# Reading a minibinder interface, one edit at a time

A tryptophan lies on one of the target's strands, its broad ring flanked by a tyrosine and a phenylalanine. The target is a nuclear transport factor 2 family protein from Oxalobacteraceae, possibly a single domain of it, and the binder is a 69-residue miniprotein that meets it with two helices. All structures and binding effects here come from computer modelling, not from measurement.

Target: MGTYISVRGWIACHEESVPQIKAVISSFIVRAEDYGFDAELAEMYNQGWVIPDTHINWTHYIFYGADIRIQRLGYIRDQLKTLSKEIKYSEDEISINLTGIFHADHEDGTESYVWKLADGEFHEEKQIIALSLYGDPS

Starting binder: GEAREALHSYLTYLMRVYFVLVKRRVRRLDEAADDDSERAVFLRHPGVPRSALERIHADLQAFAAYLNQ

This is the structural model for those sequences.
Amino acid sequence: MGTYISVRGWIACHEESVPQIKAVISSFIVRAEDYGFDAELAEMYNQGWVIPDTHINWTHYIFYGADIRIQRLGYIRDQLKTLSKEIKYSEDEISINLTGIFHADHEDGTESYVWKLADGEFHEEKQIIALSLYGDPS
Amino acid sequence: GEAREALHSYLTYLMRVYFVLVKRRVRRLDEAADDDSERAVFLRHPGVPRSALERIHADLQAFAAYLNQ
């Protein structure tokens, strides 16, 4: 029926950044038309975010997972860009940026993207994953 | 330091492995489905279900506690 990309990954952040992270994610709903869909589908794709109530070793982890129609991929990618560039926690004049790694894998296994949040920036690397070479039945 | 990096590498690995396992189940559901709307596909393709993420998070908490001892 359409072409889908599976996106999943995690963000590590300070607990006090979580409300701002939620606000950024929610703010994208009103931008849905920029990505070719409506607010209802934007809200649906935002349900891929999972934000647990507890933290690990002073670090709060936030997760994403969803299969996204390829035409909508930018909706989530741009959330990640915005999060990485805008959300910082500062303590004692030291700014602590978000860190995270996401994989976006094409449904047919022929290409993937790795998205890395680090140092207040967003990095995308295209990788070719030949899953058909390793997983094909004989 | 190294413990934090090990934890993050383990988390990345778990999420990738778990996702592969989920995708196999979803393919079987797609073969049986008669509704291919974007919403219907999303509902059949949980990506990373919330309960699975919560379980992974609990495992990471236990692993991090072990590393801190």
């Amino acid at each position: 029926m359409g072409t889908y990309i599976s996106v999943r990954g995690w963000i590590a952040c300070h607990e006090e950044s979580v409300p701002q992270i939620k606000a950024v994610i929610s703010s994208f709903i009103v931008r849905a038309e920029d990505y070719g869909f409506d607010a209802e589908l934007a809200e649906m794709y935002n349900q891929g975010w999972v934000i647990p109530d507890t933290h690990i070793n002073w670090t709060h982890y936030i997760f994403y997972g969803a299969d996204i129609r390829i035409q909508r991929l930018g909706y989530i990618r741009d959330q990640l860009k915005t999060l990485s560039k805008e959300i910082k926690y500062s303590e004692d004049e030291i700014s602590i940026n978000l860190t995270g790694i996401f994989h976006a894998d094409h449904e047919d296994g022929t290409e993937s993207y790795v998205w890395k949040l680090a140092d207040g920036e967003f990095h995308e690397e295209k990788q070719i994953i030949a899953l058909s070479l390793y997983g094909d039945p004989s | 330091g190294e413990a934090r990096e090990a934890l993050h590498s383990y988390l990345t690995y778990l999420m990738r492995v778990y996702f592969v396992l989920v995708k196999r189940r979803v393919r079987r559901l797609d073969e049986a489905a008669d509704d291919d709307s974007e919403r219907a596909v999303f509902l059949r393709h949980p990506g990373v279900p919330r309960s699975a993420l919560e379980r992974i998070h609990a495992d990471l908490q236990a692993f991090a506690a072990y590393l801190n001892q």

Each candidate makes one edit to the reference, the best binder so far, and is compared with it.

## Helix 2 and its neighbours

Q: Binder Glu38 packs against target Leu41, Tyr45, Arg69 and Arg72, with a hydrogen bond to Tyr45 and a salt bridge to Arg72. What does Glu38Lys do?

A: It is predicted to diminish binding sharply, and the model cannot place the binder reliably. A positive lysine is probably repelled by the target's arginines.

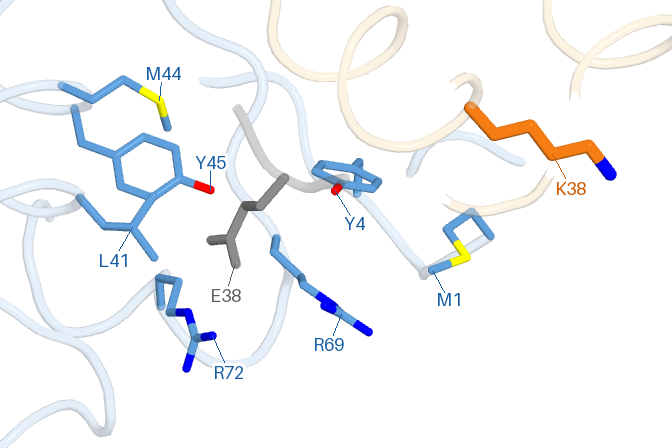
Glu38Lys overlaid on the reference pose near target Tyr45, Arg69 and Arg72, with the old side chain gray, the new one orange and target residues blue. Throughout, dashed lines are the polar contacts of just the one model drawn; the discussion ignores those that don't recur across predictions.

Q: Binder Val41 rests against target Tyr4. How does Val41Ala fare?

A: It scores below the reference, with no dependable bound arrangement. Alanine is likely too short to cover the tyrosine ring.

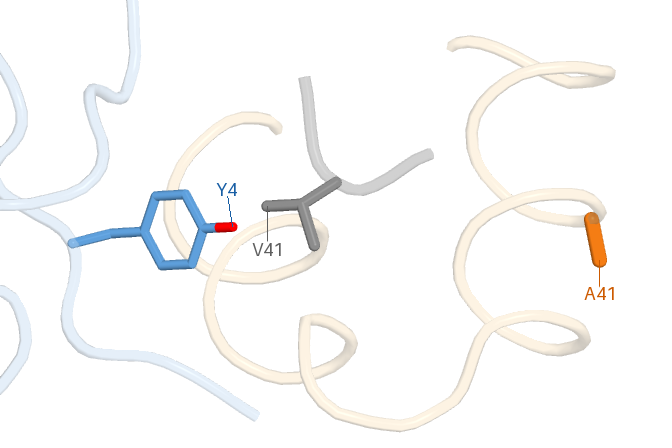
Val41Ala overlaid on the reference pose beside target Tyr4.

Q: Binder Glu54 has no lasting contact with the target. What follows from Glu54Gln?

A: The modelled interface improves, and this candidate becomes the reference. Gln54 only grazes target Val50, while binder Asp30 comes near the like-charged target Glu107. Neither explains the gain, though shedding a negative charge may suit this acidic target.

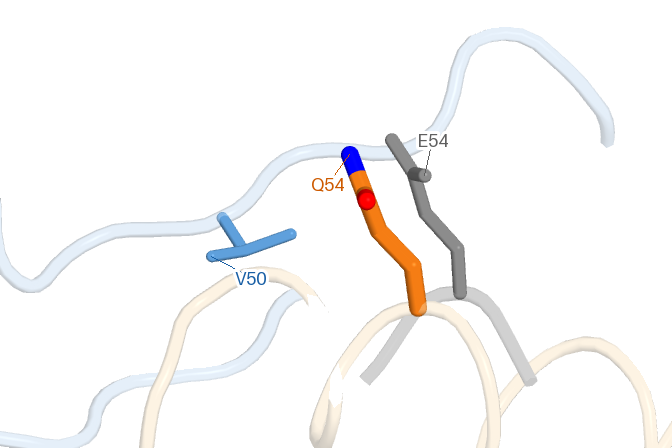
Glu54Gln beside target Val50.

Q: Binder Arg39 forms a salt bridge with target Glu40 and leans on Met44. What about Arg39Met?

A: This edit is predicted to be very harmful, leaving the binder's placement uncertain. Methionine is long and flexible too, but it has no charge to pair with Glu40, which is the likely problem.

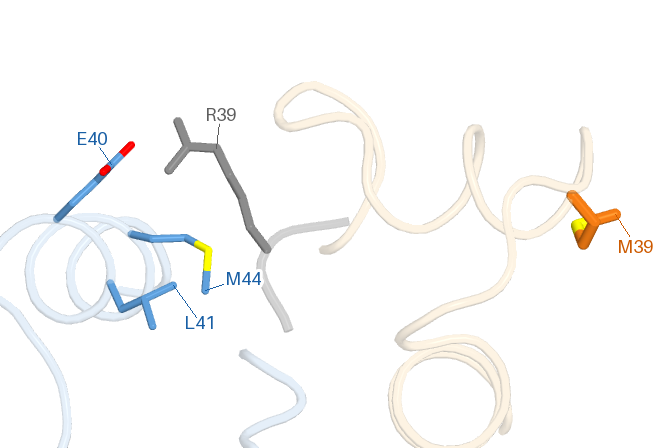
Arg39Met overlaid on the reference pose near target Glu40, Leu41 and Met44.

## The target's sheet and surrounding surface

Q: Binder Thr12, in helix 1, lightly brushes target Trp10 and Ile101. What is the effect of Thr12Leu?

A: The modelled interface deteriorates badly, and no trustworthy pose emerges. Such faint contacts say little about why, but there may be no room for leucine beside the tryptophan.

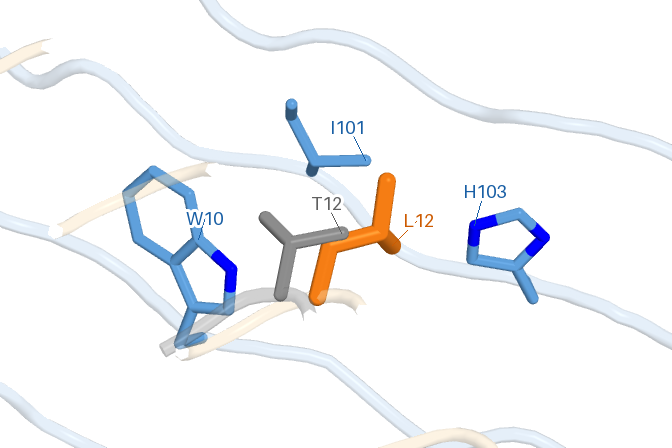
Thr12Leu near target Trp10, Ile101 and His103.

Q: Binder Arg39 still pairs with target Glu40 and lies against Met44. How does Arg39Asn compare?

A: It scores far below the reference, again without a settled pose. Polarity alone seems insufficient, since asparagine has neither arginine's charge nor its reach.

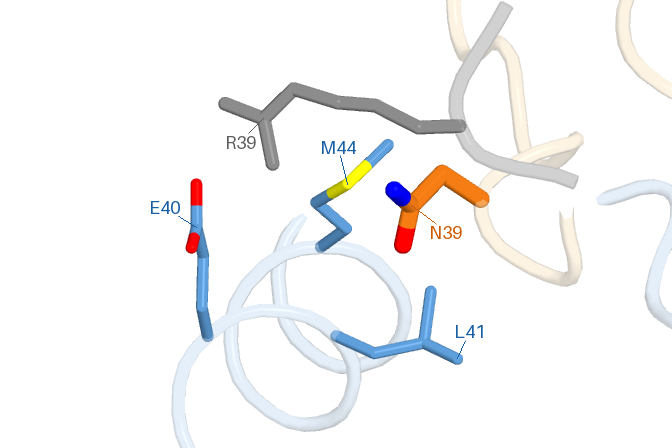
Arg39Asn near target Glu40, Leu41 and Met44.

Q: Binder Pro49, within helix 2, makes no steady contact with the target. What does Pro49Gln bring?

A: It is predicted to boost binding and joins Glu54Gln in the reference. Gln49 packs against target Gly65 and Ala66 and hydrogen-bonds to Asp67 and the Ala66 backbone. Binder His45 gains a hydrogen bond to Asp67 and Phe42 reaches Ala66, although binder Pro46 loses its backbone bond to Asp67.

The amide probably helps by engaging polar groups along this strand. Replacing proline, which cannot donate a backbone hydrogen bond, may also steady the helix.

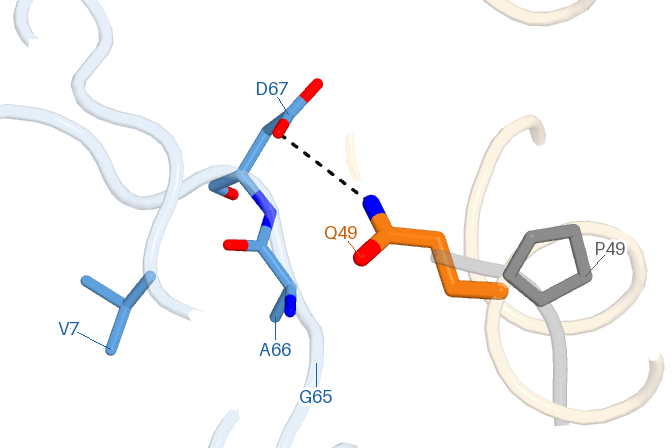
Pro49Gln beside target Gly65, Ala66 and Asp67.

Q: Binder Val26, in helix 1, just reaches target Asp67. What happens with Val26Phe?

A: Predicted binding drops steeply. Phe26 also only skims Asp67, and binder Leu53 loses its packing against target Tyr64. The bulky ring may disturb how the binder's helices fit together, but the contacts leave the cause open.

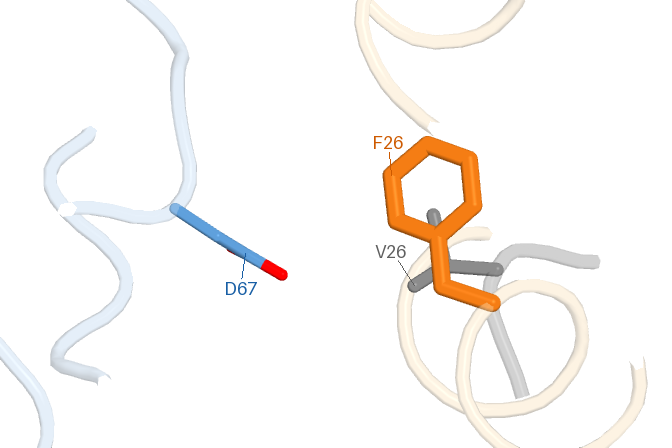
Val26Phe near target Asp67.

## The ends of helix 2

Q: Binder Asn68, near the C-terminus, hydrogen-bonds to target Asn57. How does Asn68Leu do?

A: It is predicted to be harmful. Leu68 hardly meets Asn57, and binder Met15 leaves target Phe63, though binder Leu7 gains packing against target Tyr61. Leucine's side chain cannot hydrogen-bond, so this loop probably prefers a polar partner.

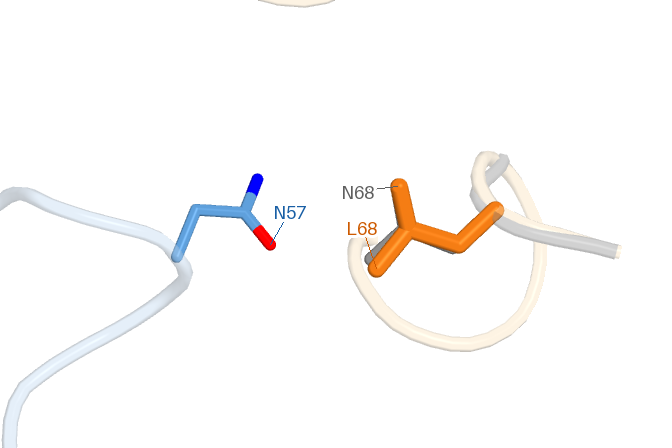
Asn68Leu beside target Asn57.

Q: At the helix's other end, binder Arg39 contacts target Glu40 and Met44. What comes of Arg39Phe?

A: The modelled interface deteriorates greatly, and the binder shifts. Phe39 finds no steady partner, and binder Glu38, Val41 and Phe42 lose their packing against target Tyr45, Tyr4 and Met44, respectively. Binder Thr12 does gain a hydrogen bond to target Trp10. Together with the methionine and asparagine results, this suggests that arginine's long, charged side chain anchors this end of the helix.

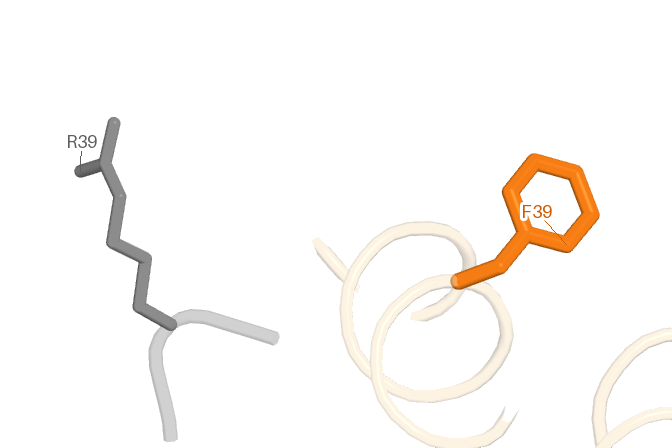
Arg39Phe with the old binder overlaid on the new pose and no target residue close enough to be drawn.

## Helix 1 and the connecting loop

Q: Binder Lys23 pairs with target Asp67 in the starting design but has no steady contact in the current reference. What does Lys23Leu do?

A: It scores well below the reference, a large loss. Leu23 only brushes target Ser6, Arg8 and Asp67. Binder His45 loses its hold on Asp67, and Gln49 its packing against target Gly65. New contacts from binder Thr12 to target Trp10 and binder Arg16 to target His103 do not compensate. A hydrophobic side chain may unsettle the polar network around Asp67.

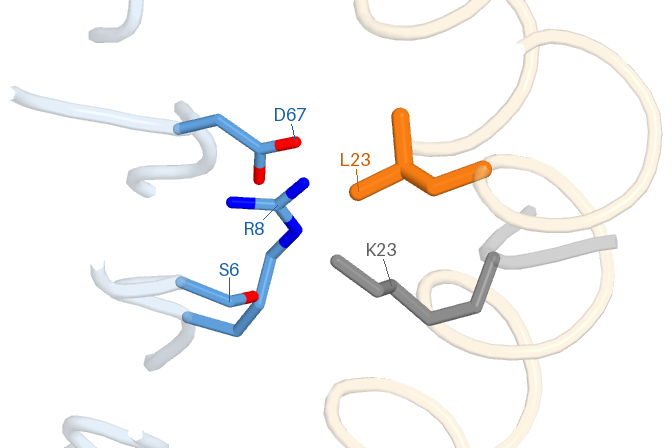
Lys23Leu near target Ser6, Arg8 and Asp67.

Q: Binder Met15 lies against target Arg8, Gly9 and Phe63. What is the outcome of Met15Arg?

A: A large fall in binding is predicted, and the model finds no convincing pose. The edit probably forces a charge into a snug, largely nonpolar spot, next to the like charge of Arg8.

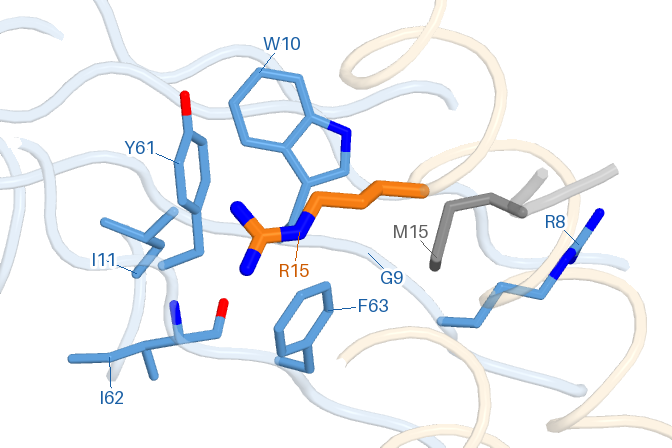
Met15Arg overlaid on the reference pose near target Arg8, Gly9, Trp10 and Phe63.

Q: Binder Asp36, in the loop between the helices, packs against target Met1. How does Asp36Lys fare?

A: The edit is predicted to diminish binding. Lys36 makes only glancing contact with target Met1 and Tyr4. The cause is uncertain, but an aspartate just before a helix often stabilizes its first turn, which lysine does poorly.

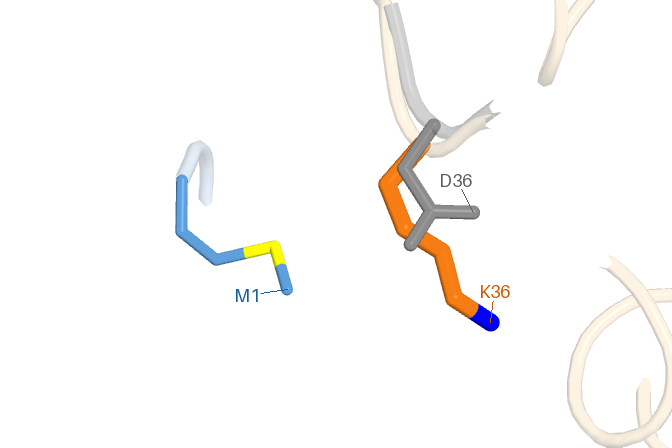
Asp36Lys near target Met1.

Q: Binder Leu11 nestles against target Trp10 and Tyr61. What follows from Leu11Asn?

A: The candidate scores far below the reference, and its position on the target is uncertain. A smaller, polar side chain likely leaves these rings poorly covered while burying an unpaired amide.

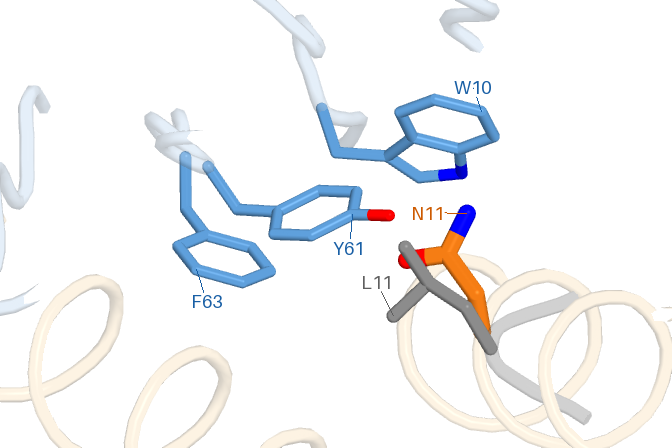
Leu11Asn overlaid on the reference pose near target Trp10, Tyr61 and Phe63.

## The middle of helix 2 and the target's aromatic residues

Q: Binder Pro46, in helix 2, now has no lasting target contact. What about Pro46Gln?

A: It is predicted to boost binding strongly, and the reference takes on this edit too. Gln46 merely grazes target Gln47, and binder Asp36 loses its contact with target Met1, so the contacts do not account for the gain. Removing a proline may let the helix take a more favorable shape.

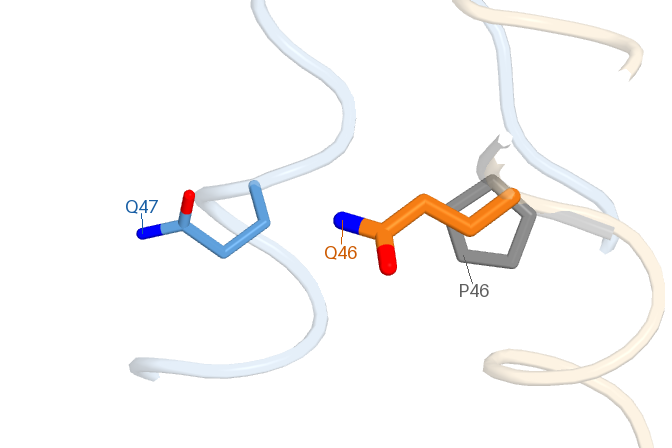
Pro46Gln beside target Gln47.

Q: Binder Leu11 now packs against target Trp10, Tyr61 and Phe63. How does Leu11Phe compare?

A: The modelled interface deteriorates. Phe11 keeps Trp10 and Phe63 but loses Tyr61, and binder Met15 slips off Phe63. Gains elsewhere, including hydrogen bonds from binder Gln46 to the target Gly65 backbone and binder Gln61 to target Thr54, do not offset this. Considering asparagine as well, the site seems to need both leucine's hydrophobicity and its shape.

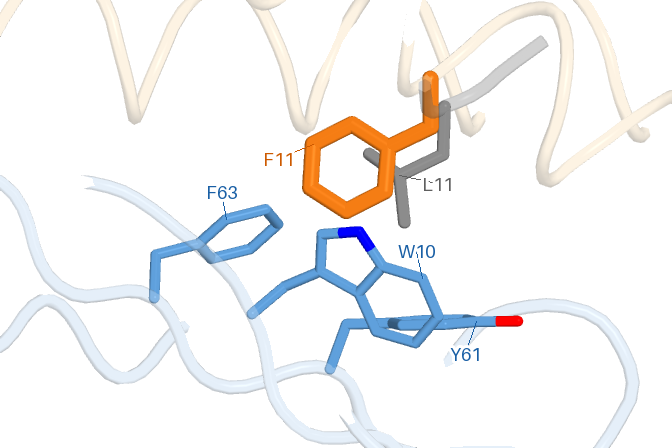
Leu11Phe against target Trp10, Tyr61 and Phe63.

Q: Binder Leu53 sits against target Val50, Phe63 and Tyr64. What is the effect of Leu53Phe?

A: It is predicted to be harmless but no improvement, so the reference stands. Phe53 keeps those partners and adds target Gly65, while binder Gln49 loses its hydrogen bond to target Asp67. The site appears to have room for a ring, with gain and loss perhaps cancelling.

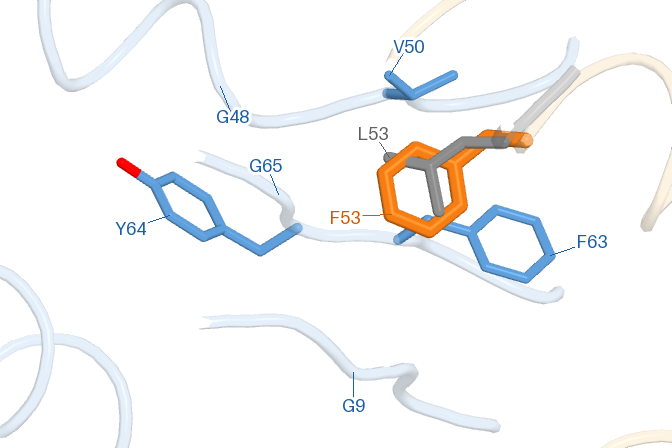
Leu53Phe against target Val50, Phe63, Tyr64 and Gly65.

Q: Binder Glu38 packs against target Tyr45, Arg69 and Arg72, still with its hydrogen bond to Tyr45 and salt bridge to Arg72. What does Glu38Leu do?

A: It scores about level with the reference and is not kept. Leu38 packs against target Tyr4, Leu41 and Arg69, and binder Gln46 gains a hydrogen bond to the target Gly65 backbone. Nonpolar packing can apparently stand in for the polar bonds.

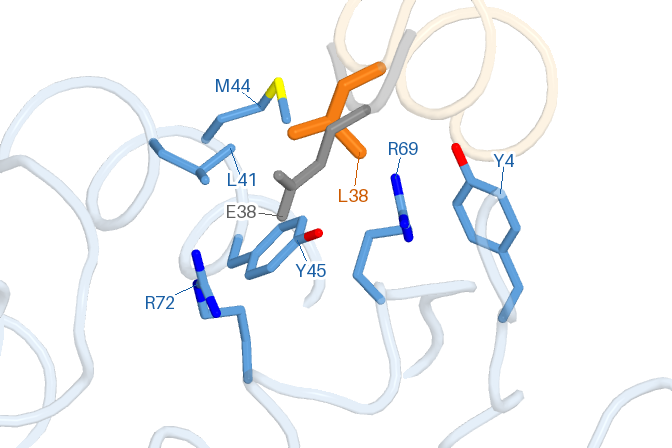
Glu38Leu among target Tyr4, Leu41, Tyr45, Arg69 and Arg72.

Q: With binder Glu38 again bonded to target Tyr45 and Arg72, how does Glu38His fare?

A: Predicted binding is essentially unchanged, and glutamate stays. His38 hydrogen-bonds to target Tyr4 and Tyr45 and also packs against Met44 and Arg69. Binder Gln46 bonds to the backbone of target Gln47 and Gly65, while binder Phe42 leaves Gln47. Since leucine and the mostly neutral histidine both serve, lysine's earlier result probably reflects its positive charge more than the missing salt bridge.

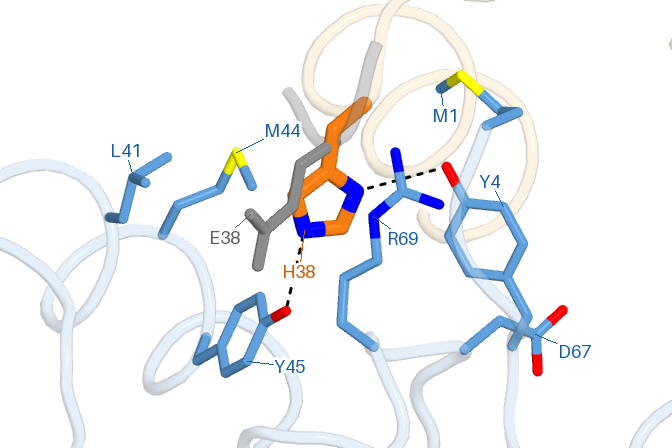
Glu38His among target Tyr4, Met44, Tyr45 and Arg69.

## The whole interface

The best design carries Pro46Gln + Pro49Gln + Glu54Gln. It scores far above the starting binder, and its interface is predicted with confidence.

Final binder: GEAREALHSYLTYLMRVYFVLVKRRVRRLDEAADDDSERAVFLRHQGVQRSALQRIHADLQAFAAYLNQ

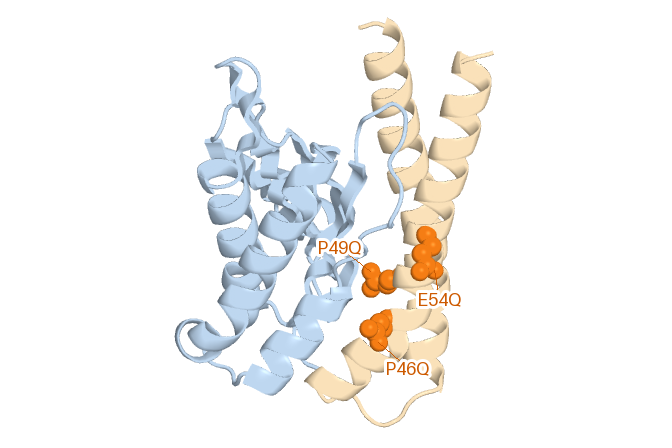
The final complex, with the target pale blue, the binder pale orange and the side chains that differ from the start shown as orange spheres.

On the target's sheet, the predictions favor well-fitted hydrophobic side chains: binder Leu11 against target Trp10, Tyr61 and Phe63, binder Met15 beside it, and either leucine or phenylalanine at binder position 53. Binder His8, Phe19, Phe42, His57 and Leu60 add packing, though none is tested by an edit.

Near the target's helices, they favor binder Arg39 paired with target Glu40, and binder Val41 covering target Tyr4. Binder position 38 accepts glutamate, leucine or histidine.

Polar partners suit the remaining surface: binder Gln49 and His45 at target Asp67, and binder Asn68 at target Asn57. Glutamine is also preferred over proline at binder position 46 and over glutamate at 54, despite making little direct contact.

In the binder, the predictions argue against positive charge at 15, 36 or 38, prolines at 46 and 49, and uncharged replacements for Arg39. They also disfavor asparagine or phenylalanine at 11, alanine at 41, leucine at 12, 23 or 68, and phenylalanine at 26, even where the original residue scarcely meets the target.